# Mutating a minibinder against a bacterial DUF4365 domain-containing protein

Target: MTIRQSRPYIIGRRGELIAELFLQDLNPSFVAKPTTDFGYDFFVGFPNSDGGINNYAVQVKATERPVPSSVPISTTIYERLTHSNIPALLLVIDVKQNRLFYSWLKSESTGGSRKVNTIMVPVKEIDDVAEEELRKLLAG

Starting binder: MTARQIRQRDRILAPLVRKHGIDTNSKNFRALREYAEVAIEEGESDEDTIEGALNIIDLAERQARKQ

Computed backbone of the complex, before any changes:
């Protein structure tokens, strides 16, 4: 991008770097940032008990404001992530207080509600307990 | 980045690396350098660049304590 997008772009990049460091600390097999727009910021793999790799798509949102219990996601982005055959993880990052939140994005019926531009996704803060649960789920 | 921007990056990061004991061969340093380069190229002030670098450092320190 040759034109500066000001503060929102910089905050987004900060969030992506924080997310990358967080994901690397979960002991993945790999953390990749796609060069092609697949609708997510990271593609990650975690070792499983069968000797293989469980793969996940990760979308990152960053904000300078406190993260509410539910966050808005563009319907277009939500559908791209949930209609994929790859499980999708949303990370939401408060870059002012350095607090991380997550949600597993599940495919929902949207046939009667496609008229809305955004979907409210509930999120849970990643504390030590939630991080350990996440580690186990990613491996599982 | 121009030579001036590289000097600006190094001037901002060197005190932070020293104060926080950051291994310059680590993933943490790579993230700090990448962030500072993005912020500088986008014209962010030194103060705002330092703020973002400190956020990254804070995450790294919290994760190191969990071992």
């Amino acid at each position: 991008m040759t034109i500066r997008q000001s503060r929102p772009y910089i905050i987004g990049r900060r969030g992506e770097l924080i997310a990358e460091l967080f994901l690397q600390d979960l002991n993945p097999s790999f953390v990749a940032k796609p060069t092609t727009d697949f609708g997510y910021d990271f593609f990650v793999g975690f070792p499983n008990s069968d000797g293989g790799i469980n793969n996940y798509a990760v979308q990152v949102k960053a904000t300078e404001r406190p993260v509410p219990s539910s966050v808005p996601i563009s319907t277009t982005i939500y559908e791209r992530l949930t209609h994929s055959n790859i499980p999708a993880l949303l990370l939401v990052i408060d870059v002012k207080q350095n607090r991380l939140f997550y949600s597993w994005l599940k495919s929902e019926s949207t046939g009667g509600s496609r008229k809305v531009n955004t979907i409210m996704v509930p999120v849970k803060e990643i504390d030590d307990v939630a991080e350990e649960e996440l580690r186990k789920l990613l491996a599982g | 980045m121009t030579a001036r921007q590289i000097r600006q990056r190094d001037r901002i990061l060197a005190p932070l690396v020293r104060k926080h004991g950051i291994d310059t061969n680590s993933k943490n340093f790579r993230a700090l350098r990448e962030y500072a380069e993005v912020a500088i190229e986008e014209g962010e002030s030194d103060e705002d660049t330092i703020e973002g670098a400190l956020n990254i450092i804070d995450l790294a320190e919290r994760q190191a304590r969990k071992q």

All structures and binding effects described here are computational predictions, not laboratory measurements.

## Glutamine in place of Asp58

The starting binder is the first incumbent, the design against which a mutant is judged. Its Asp58, in helix 3, hydrogen-bonds to target Asn98. The glutamine mutant is predicted to be strongly affinity-reducing. Gln58 keeps the hydrogen bond, so the contacts do not explain the loss.

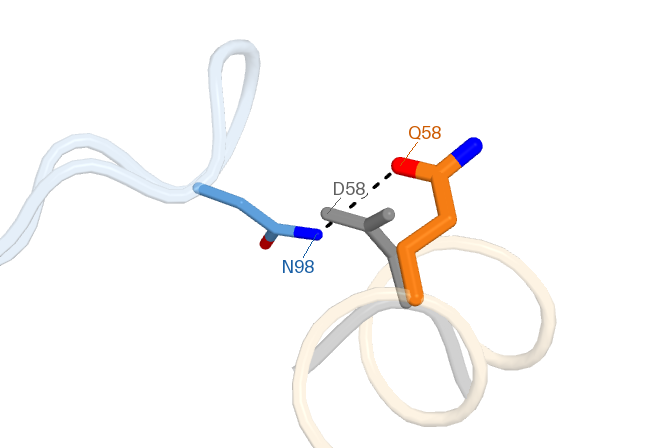
Glutamine in place of Asp58 near target Asn98, with the old side chain gray, the new one orange and target residues blue. These views use one predicted model apiece and draw its polar contacts as dashes; only those that persist from model to model count as bonds in the text.

## Glutamate in place of Lys27 and aspartate in place of Asn55

Binder Lys27, in helix 2, lies against target Leu21 and Gln24 and forms a salt bridge with Asp25. Binder Asn55, in helix 3, hydrogen-bonds to target Arg14, Asn98 and the Val95 backbone. Relative to the incumbent, predicted affinity decreases sharply. No reliable complex emerges. Glutamate might repel target Asp25, but either mutation could be responsible.

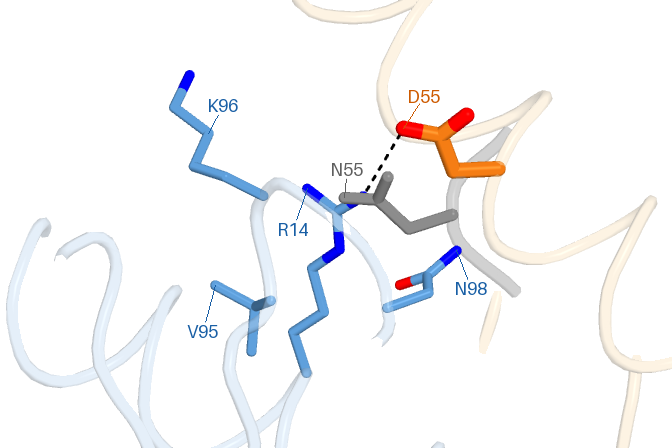
Aspartate in place of Asn55, with target Arg14, Val95, Lys96 and Asn98.

## Isoleucine in place of Glu34

Binder Glu34, in helix 2, forms a salt bridge with target Arg13 and rests on Leu17. Isoleucine here likely disfavors complex formation to a large degree. The binding mode becomes uncertain, plausibly because a hydrocarbon side chain cannot balance the arginine's charge.

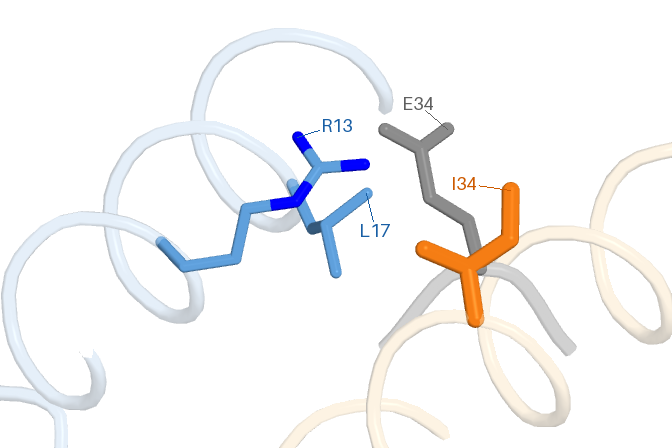
Isoleucine in place of Glu34, with target Arg13 and Leu17.

## Methionine in place of Glu42

Binder Glu42, in helix 2, sits against target Tyr9 and Ile10. The methionine mutant is classified as strongly affinity-reducing in the prediction. It cannot be placed on the target with confidence, so no contacts explain why a hydrophobic residue fares poorly beside these largely nonpolar neighbors.

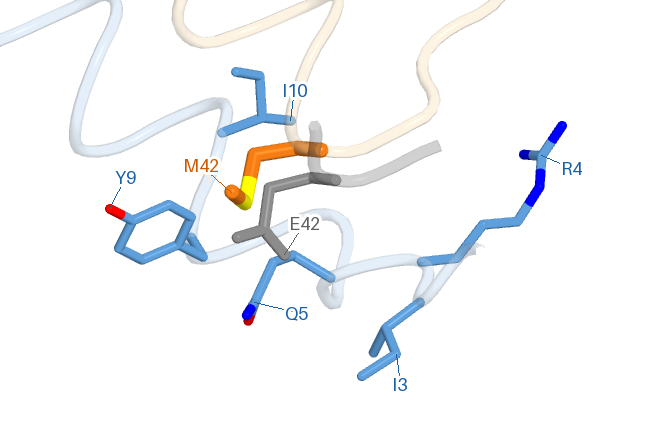
Methionine in place of Glu42, with target Tyr9, Ile10 and nearby residues.

## Histidine in place of Glu42

This mutation replaces the same glutamate beside target Tyr9 and Ile10. Predicted affinity increases, and the mutant becomes the incumbent. His42 keeps both neighbors, while binder Asn55 settles against target Asn98 and binder Tyr35 leaves target Leu17. A flat, polar ring may fit here better than the flexible chains of glutamate and methionine.

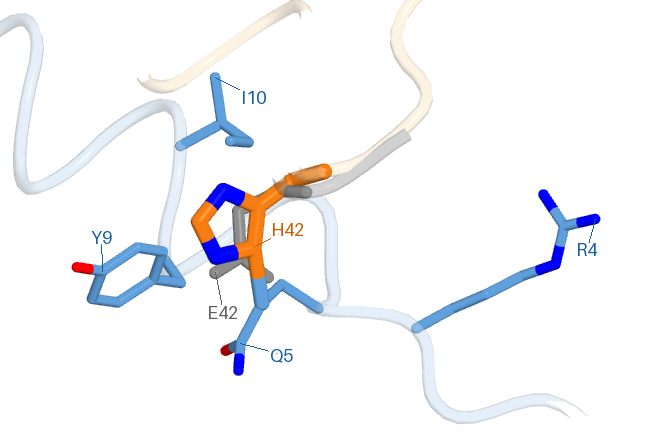
Histidine in place of Glu42, with target Arg4, Gln5, Tyr9 and Ile10.

## Proline in place of Glu44

Binder Glu44, in the loop between helices 2 and 3, pairs with target Arg7 and contacts Ile10. Proline likely disfavors complex formation severely. Pro44 only grazes Ile10, and although binder Asp48 now pairs with Arg7, that apparently does not compensate. Proline may also constrain the loop.

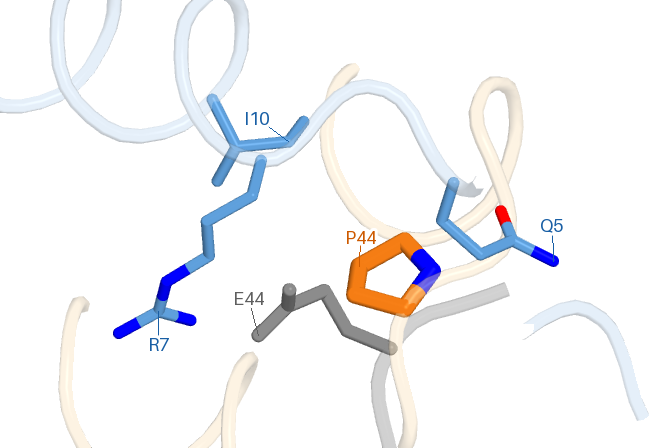
Proline in place of Glu44, with target Gln5, Arg7 and Ile10.

## Methionine in place of Gln63

In the incumbent, Gln63 of helix 3 touches target Asp25 and hydrogen-bonds to Glu131. The methionine mutant is computed to be affinity-reducing. Met63 reaches target Leu21 and stays against Asp25, but loses the hydrogen bond. These acidic neighbors probably prefer a polar partner.

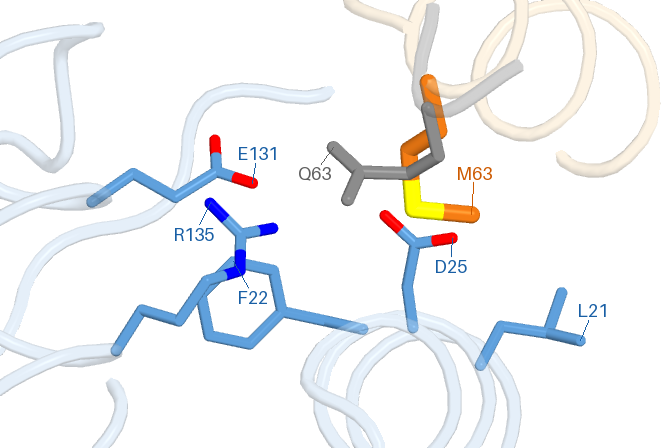
Methionine in place of Gln63, with target Leu21, Asp25, Glu131 and nearby residues.

## Isoleucine in place of Ala31 and leucine in place of Glu34

In binder helix 2, Ala31 touches target Leu21, and Glu34 engages target Arg13 and Leu17. With both mutations, modelled affinity falls far below the incumbent's. Ile31 covers Leu17 and Leu21, but Leu34 scarcely reaches Leu17 and abandons Arg13. The lost salt bridge is again a suspect, though crowding by Ile31 may contribute.

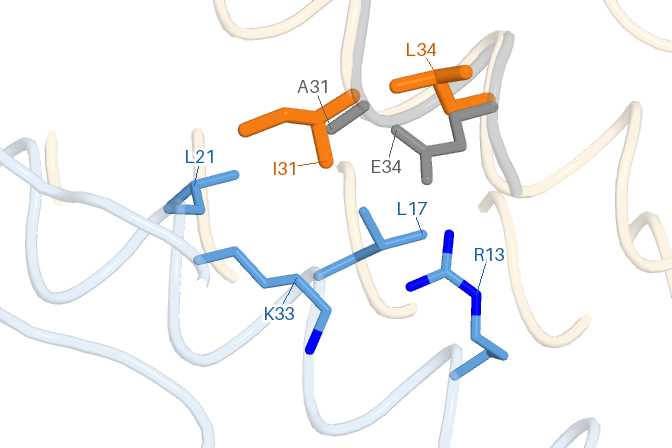
Isoleucine in place of Ala31 and leucine in place of Glu34, with target Arg13, Leu17, Leu21 and Lys33.

## Tyrosine in place of Asp48

Binder Asp48, in helix 3, only brushes target Arg7 and Arg14. Tyrosine likely leaves complex formation about unchanged, and the incumbent stays. Tyr48 lies against Arg7 and hydrogen-bonds to target Glu64. Such peripheral contacts may only repay the cost of shedding water.

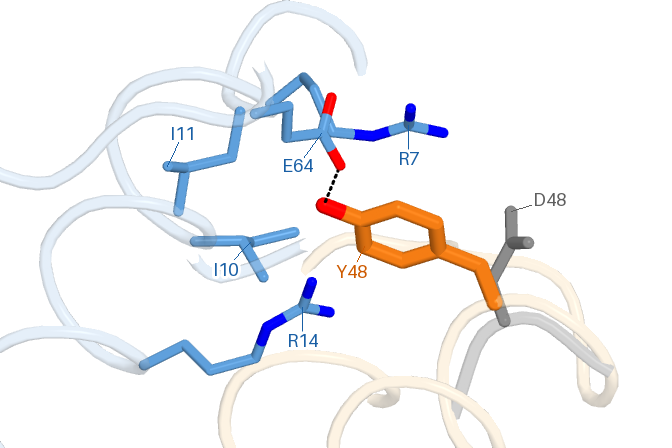
Tyrosine in place of Asp48, with target Arg7, Arg14, Glu64 and nearby residues.

## Leucine in place of Lys27 and tyrosine in place of Glu34

Binder Lys27 contacts target Leu21, Gln24 and Asp25, while binder Glu34 contacts target Arg13 and Leu17. The double mutant is predicted to be strongly affinity-reducing. Leu27 retains only Gln24, and Tyr34 only Leu17. Removing the salt bridges probably matters, although their separate costs are unknown.

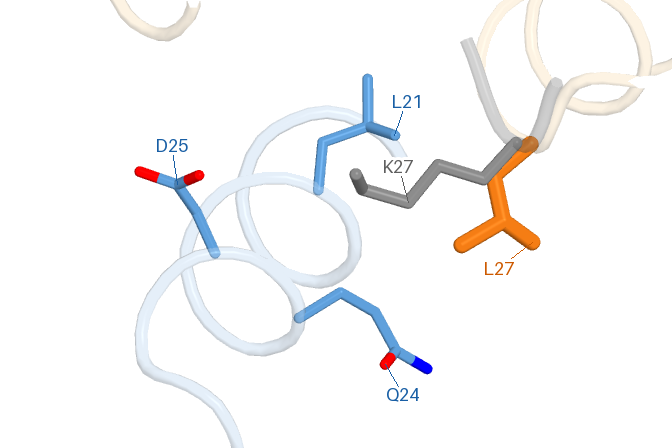
Leucine in place of Lys27, with target Leu21, Gln24 and Asp25.

## Asparagine in place of Lys27

Here binder Lys27, the neighbor of target Leu21, Gln24 and Asp25, changes alone. Predicted affinity is roughly maintained, and the incumbent is kept. Asn27 gives up Leu21 and the Asp25 salt bridge but hydrogen-bonds to Gln24. The lysine's charge therefore seems dispensable, which points toward position 34 in the preceding mutant.

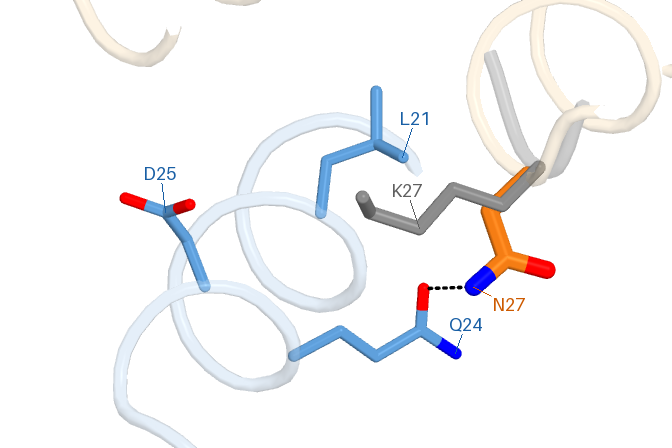
Asparagine in place of Lys27, with target Leu21, Gln24 and Asp25.

## Tyrosine in place of Glu34 and leucine in place of Tyr35

Binder Glu34 engages target Arg13 and Leu17, and its helix 2 neighbor Tyr35 lies on target Ile10 and Arg14. Together the mutations likely disfavor complex formation. Tyr34 hydrogen-bonds to Arg13 and touches Leu17, while Leu35 contacts Arg14 and Leu17. A neutral hydrogen bond may only partly replace the salt bridge, but neither mutation is isolated.

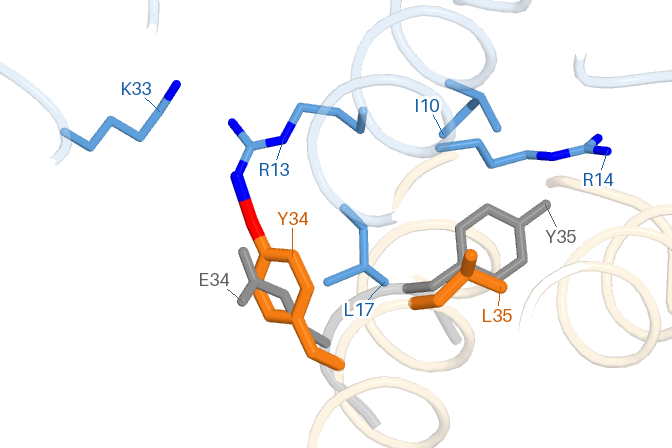
Tyrosine in place of Glu34 and leucine in place of Tyr35, with target Arg13, Arg14, Leu17 and nearby residues.

## Aspartate in place of Tyr35 and serine in place of Asn55

Binder Tyr35 rests on target Ile10 and Arg14, and binder Asn55 hydrogen-bonds to target Arg14, Val95 and Asn98. This mutant is classified as affinity-enhancing in the prediction and becomes the incumbent. Asp35 forms a salt bridge with Arg14. Ser55 releases that arginine but keeps the backbone-mediated bonds to Val95 and Asn98. Giving Arg14 a charged partner could explain the gain, though the credit belongs to the pair.

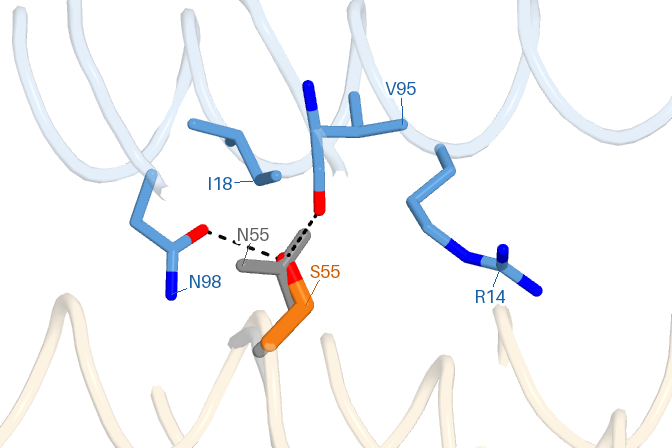
Serine in place of Asn55, with target Arg14, Ile18, Val95 and Asn98.

## Phenylalanine in place of Leu59 and arginine in place of Gln63

In binder helix 3, Leu59 touches target Ile18 and Leu21, and Gln63 touches target Asp25. Computed affinity increases over the incumbent's, and both mutations are carried forward. Phe59 extends its contacts to target Phe22, Asn98 and Leu100. Arg63 lies against Phe22 and forms salt bridges with target Asp25 and Glu131, despite the like charge of target Arg135 nearby. Fuller hydrophobic packing and complementary charge may both contribute.

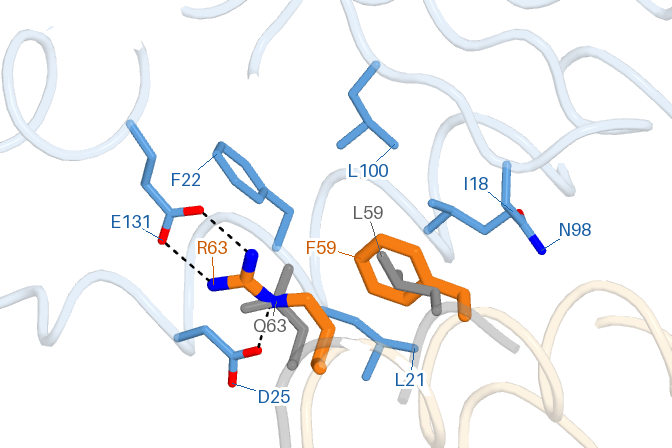
Phenylalanine in place of Leu59 and arginine in place of Gln63, with target Ile18, Leu21, Phe22, Asp25, Asn98, Leu100 and Glu131.

## Arginine in place of Asp35

The incumbent's Asp35 forms a salt bridge with target Arg14. Arginine here likely disfavors complex formation strongly. Arg35 still lies against Arg14, now bringing positive charges together. Repulsion is the probable cause, even though binder Glu51 picks up a salt bridge to Arg14.

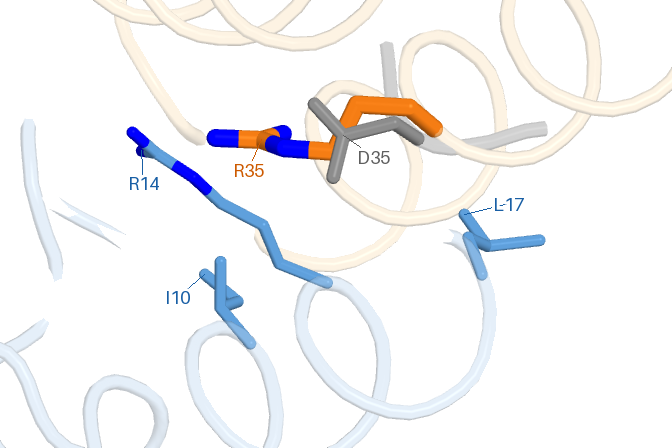
Arginine in place of Asp35, with target Ile10, Arg14 and Leu17.

## Glutamine in place of Arg62

Binder Arg62, in helix 3, hydrogen-bonds to the backbone of target Gln97 and Asn98. The glutamine mutant is predicted to be affinity-neutral and is not adopted. Gln62 keeps the bond to Asn98, suggesting that an uncharged donor suffices.

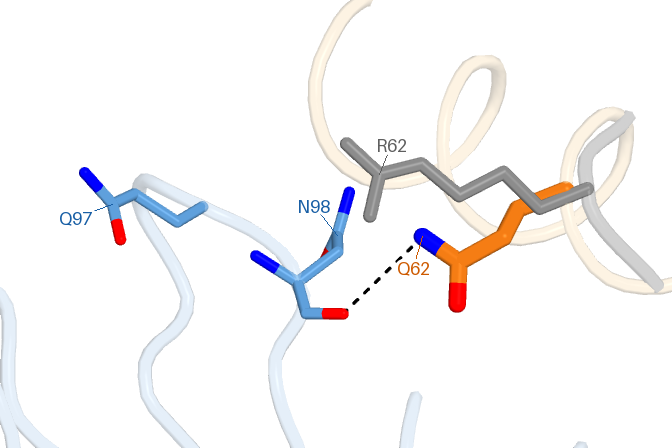
Glutamine in place of Arg62, with target Gln97 and Asn98.

## Serine in place of Asn28

Binder Asn28, in helix 2, makes only glancing contact with target Leu21. Modelled affinity is essentially maintained, and the incumbent stands. Ser28 is equally marginal. Binder Lys27 loses target Leu21 and Asp25, again suggesting that these contacts matter little.

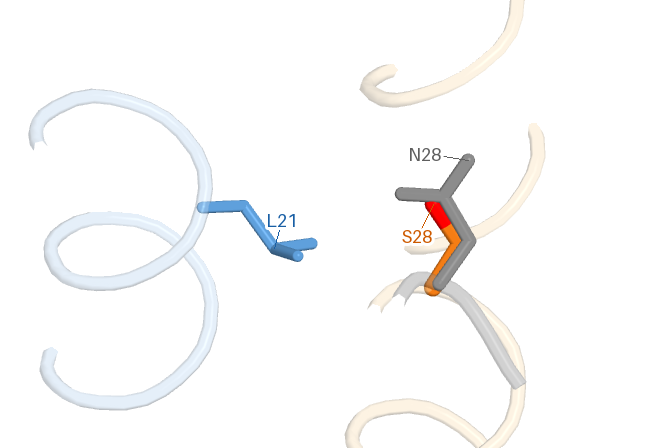
Serine in place of Asn28, with target Leu21.

## Phenylalanine in place of His42 and proline in place of Phe59

Binder His42 sits on target Tyr9 and Ile10, while binder Phe59 contacts target Ile18, Leu21, Phe22, Asn98 and Leu100. The two mutations likely disfavor complex formation severely. No dependable binding mode is found. Proline removes the aromatic ring and may disrupt helix 3, so Phe42 cannot be judged separately.

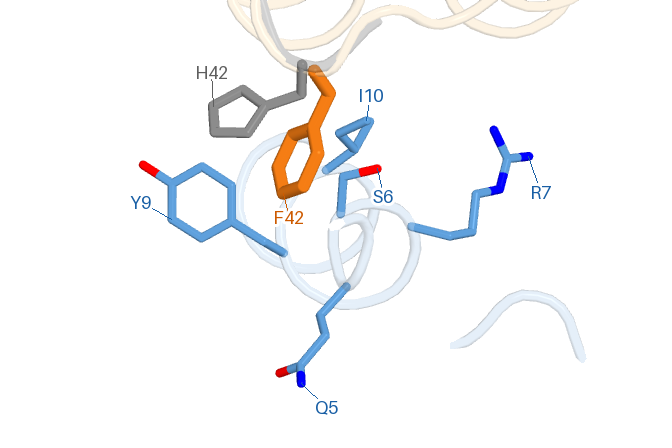
Phenylalanine in place of His42, laid onto the incumbent's pose, with target Tyr9, Ile10 and nearby residues.

## Alanine in place of Glu51

Binder Glu51, in helix 3, forms a salt bridge with target Lys96. The alanine mutant is computed to be affinity-neutral, leaving the incumbent in place. Ala51 makes no lasting target contact, so the salt bridge probably adds little, as is common for ion pairs exposed to water.

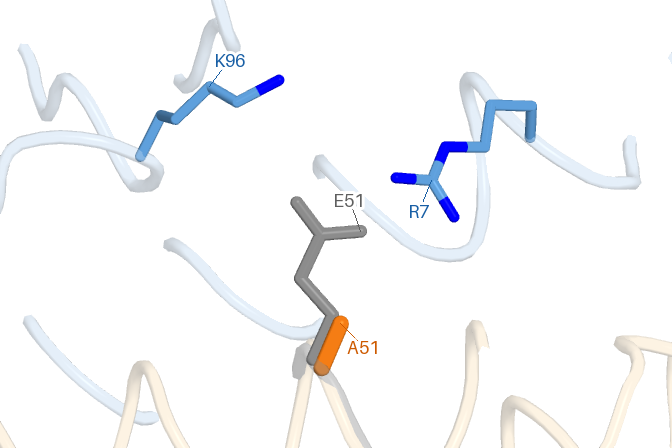
Alanine in place of Glu51, with target Arg7 and Lys96.

## The final design

The best design overall carries Asp35, His42, Ser55, Phe59 and Arg63. It is predicted to bind far better than the starting binder, with a confidently modelled interface.

Final binder: MTARQIRQRDRILAPLVRKHGIDTNSKNFRALREDAEVAIEHGESDEDTIEGALSIIDFAERRARKQ

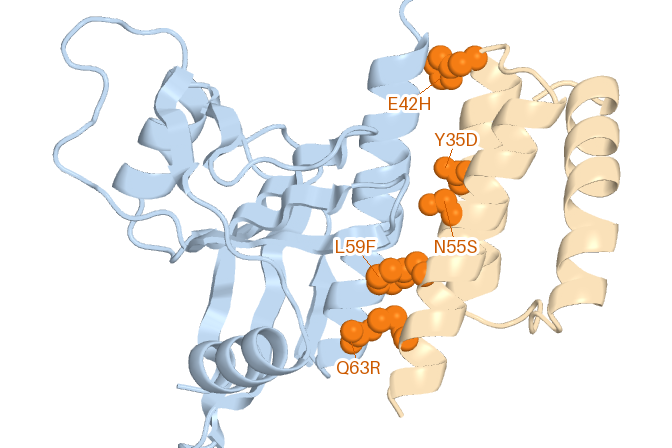
The final complex, with the target pale blue, the binder pale orange and side chains that differ from the start as orange spheres.

## What the predictions favor against this target

The predictions favor acidic residues facing the target's arginines: binder Glu34 for Arg13, Asp35 for Arg14 and Glu44 for Arg7. Beside target Tyr9 and Ile10, histidine is the best residue tried at binder position 42.

On helix 3, they favor phenylalanine at 59, against the hydrophobic patch of target Ile18, Leu21, Phe22 and Leu100, together with arginine at 63 for target Asp25 and Glu131. Near target Val95 and Asn98, they favor aspartate over glutamine at binder position 58, and serine at 55 alongside Asp35. Binder positions 27, 28, 48, 51 and 62 each tolerate a substitution without predicted gain.

The changes to avoid are removing the acid at binder position 34, placing a positive charge at 35, and introducing methionine at 42 or 63 or proline at 44 and probably 59. Extra contacts alone do not reliably raise predicted affinity; they appear to help when the side chain matches the charge and shape of the surface it faces.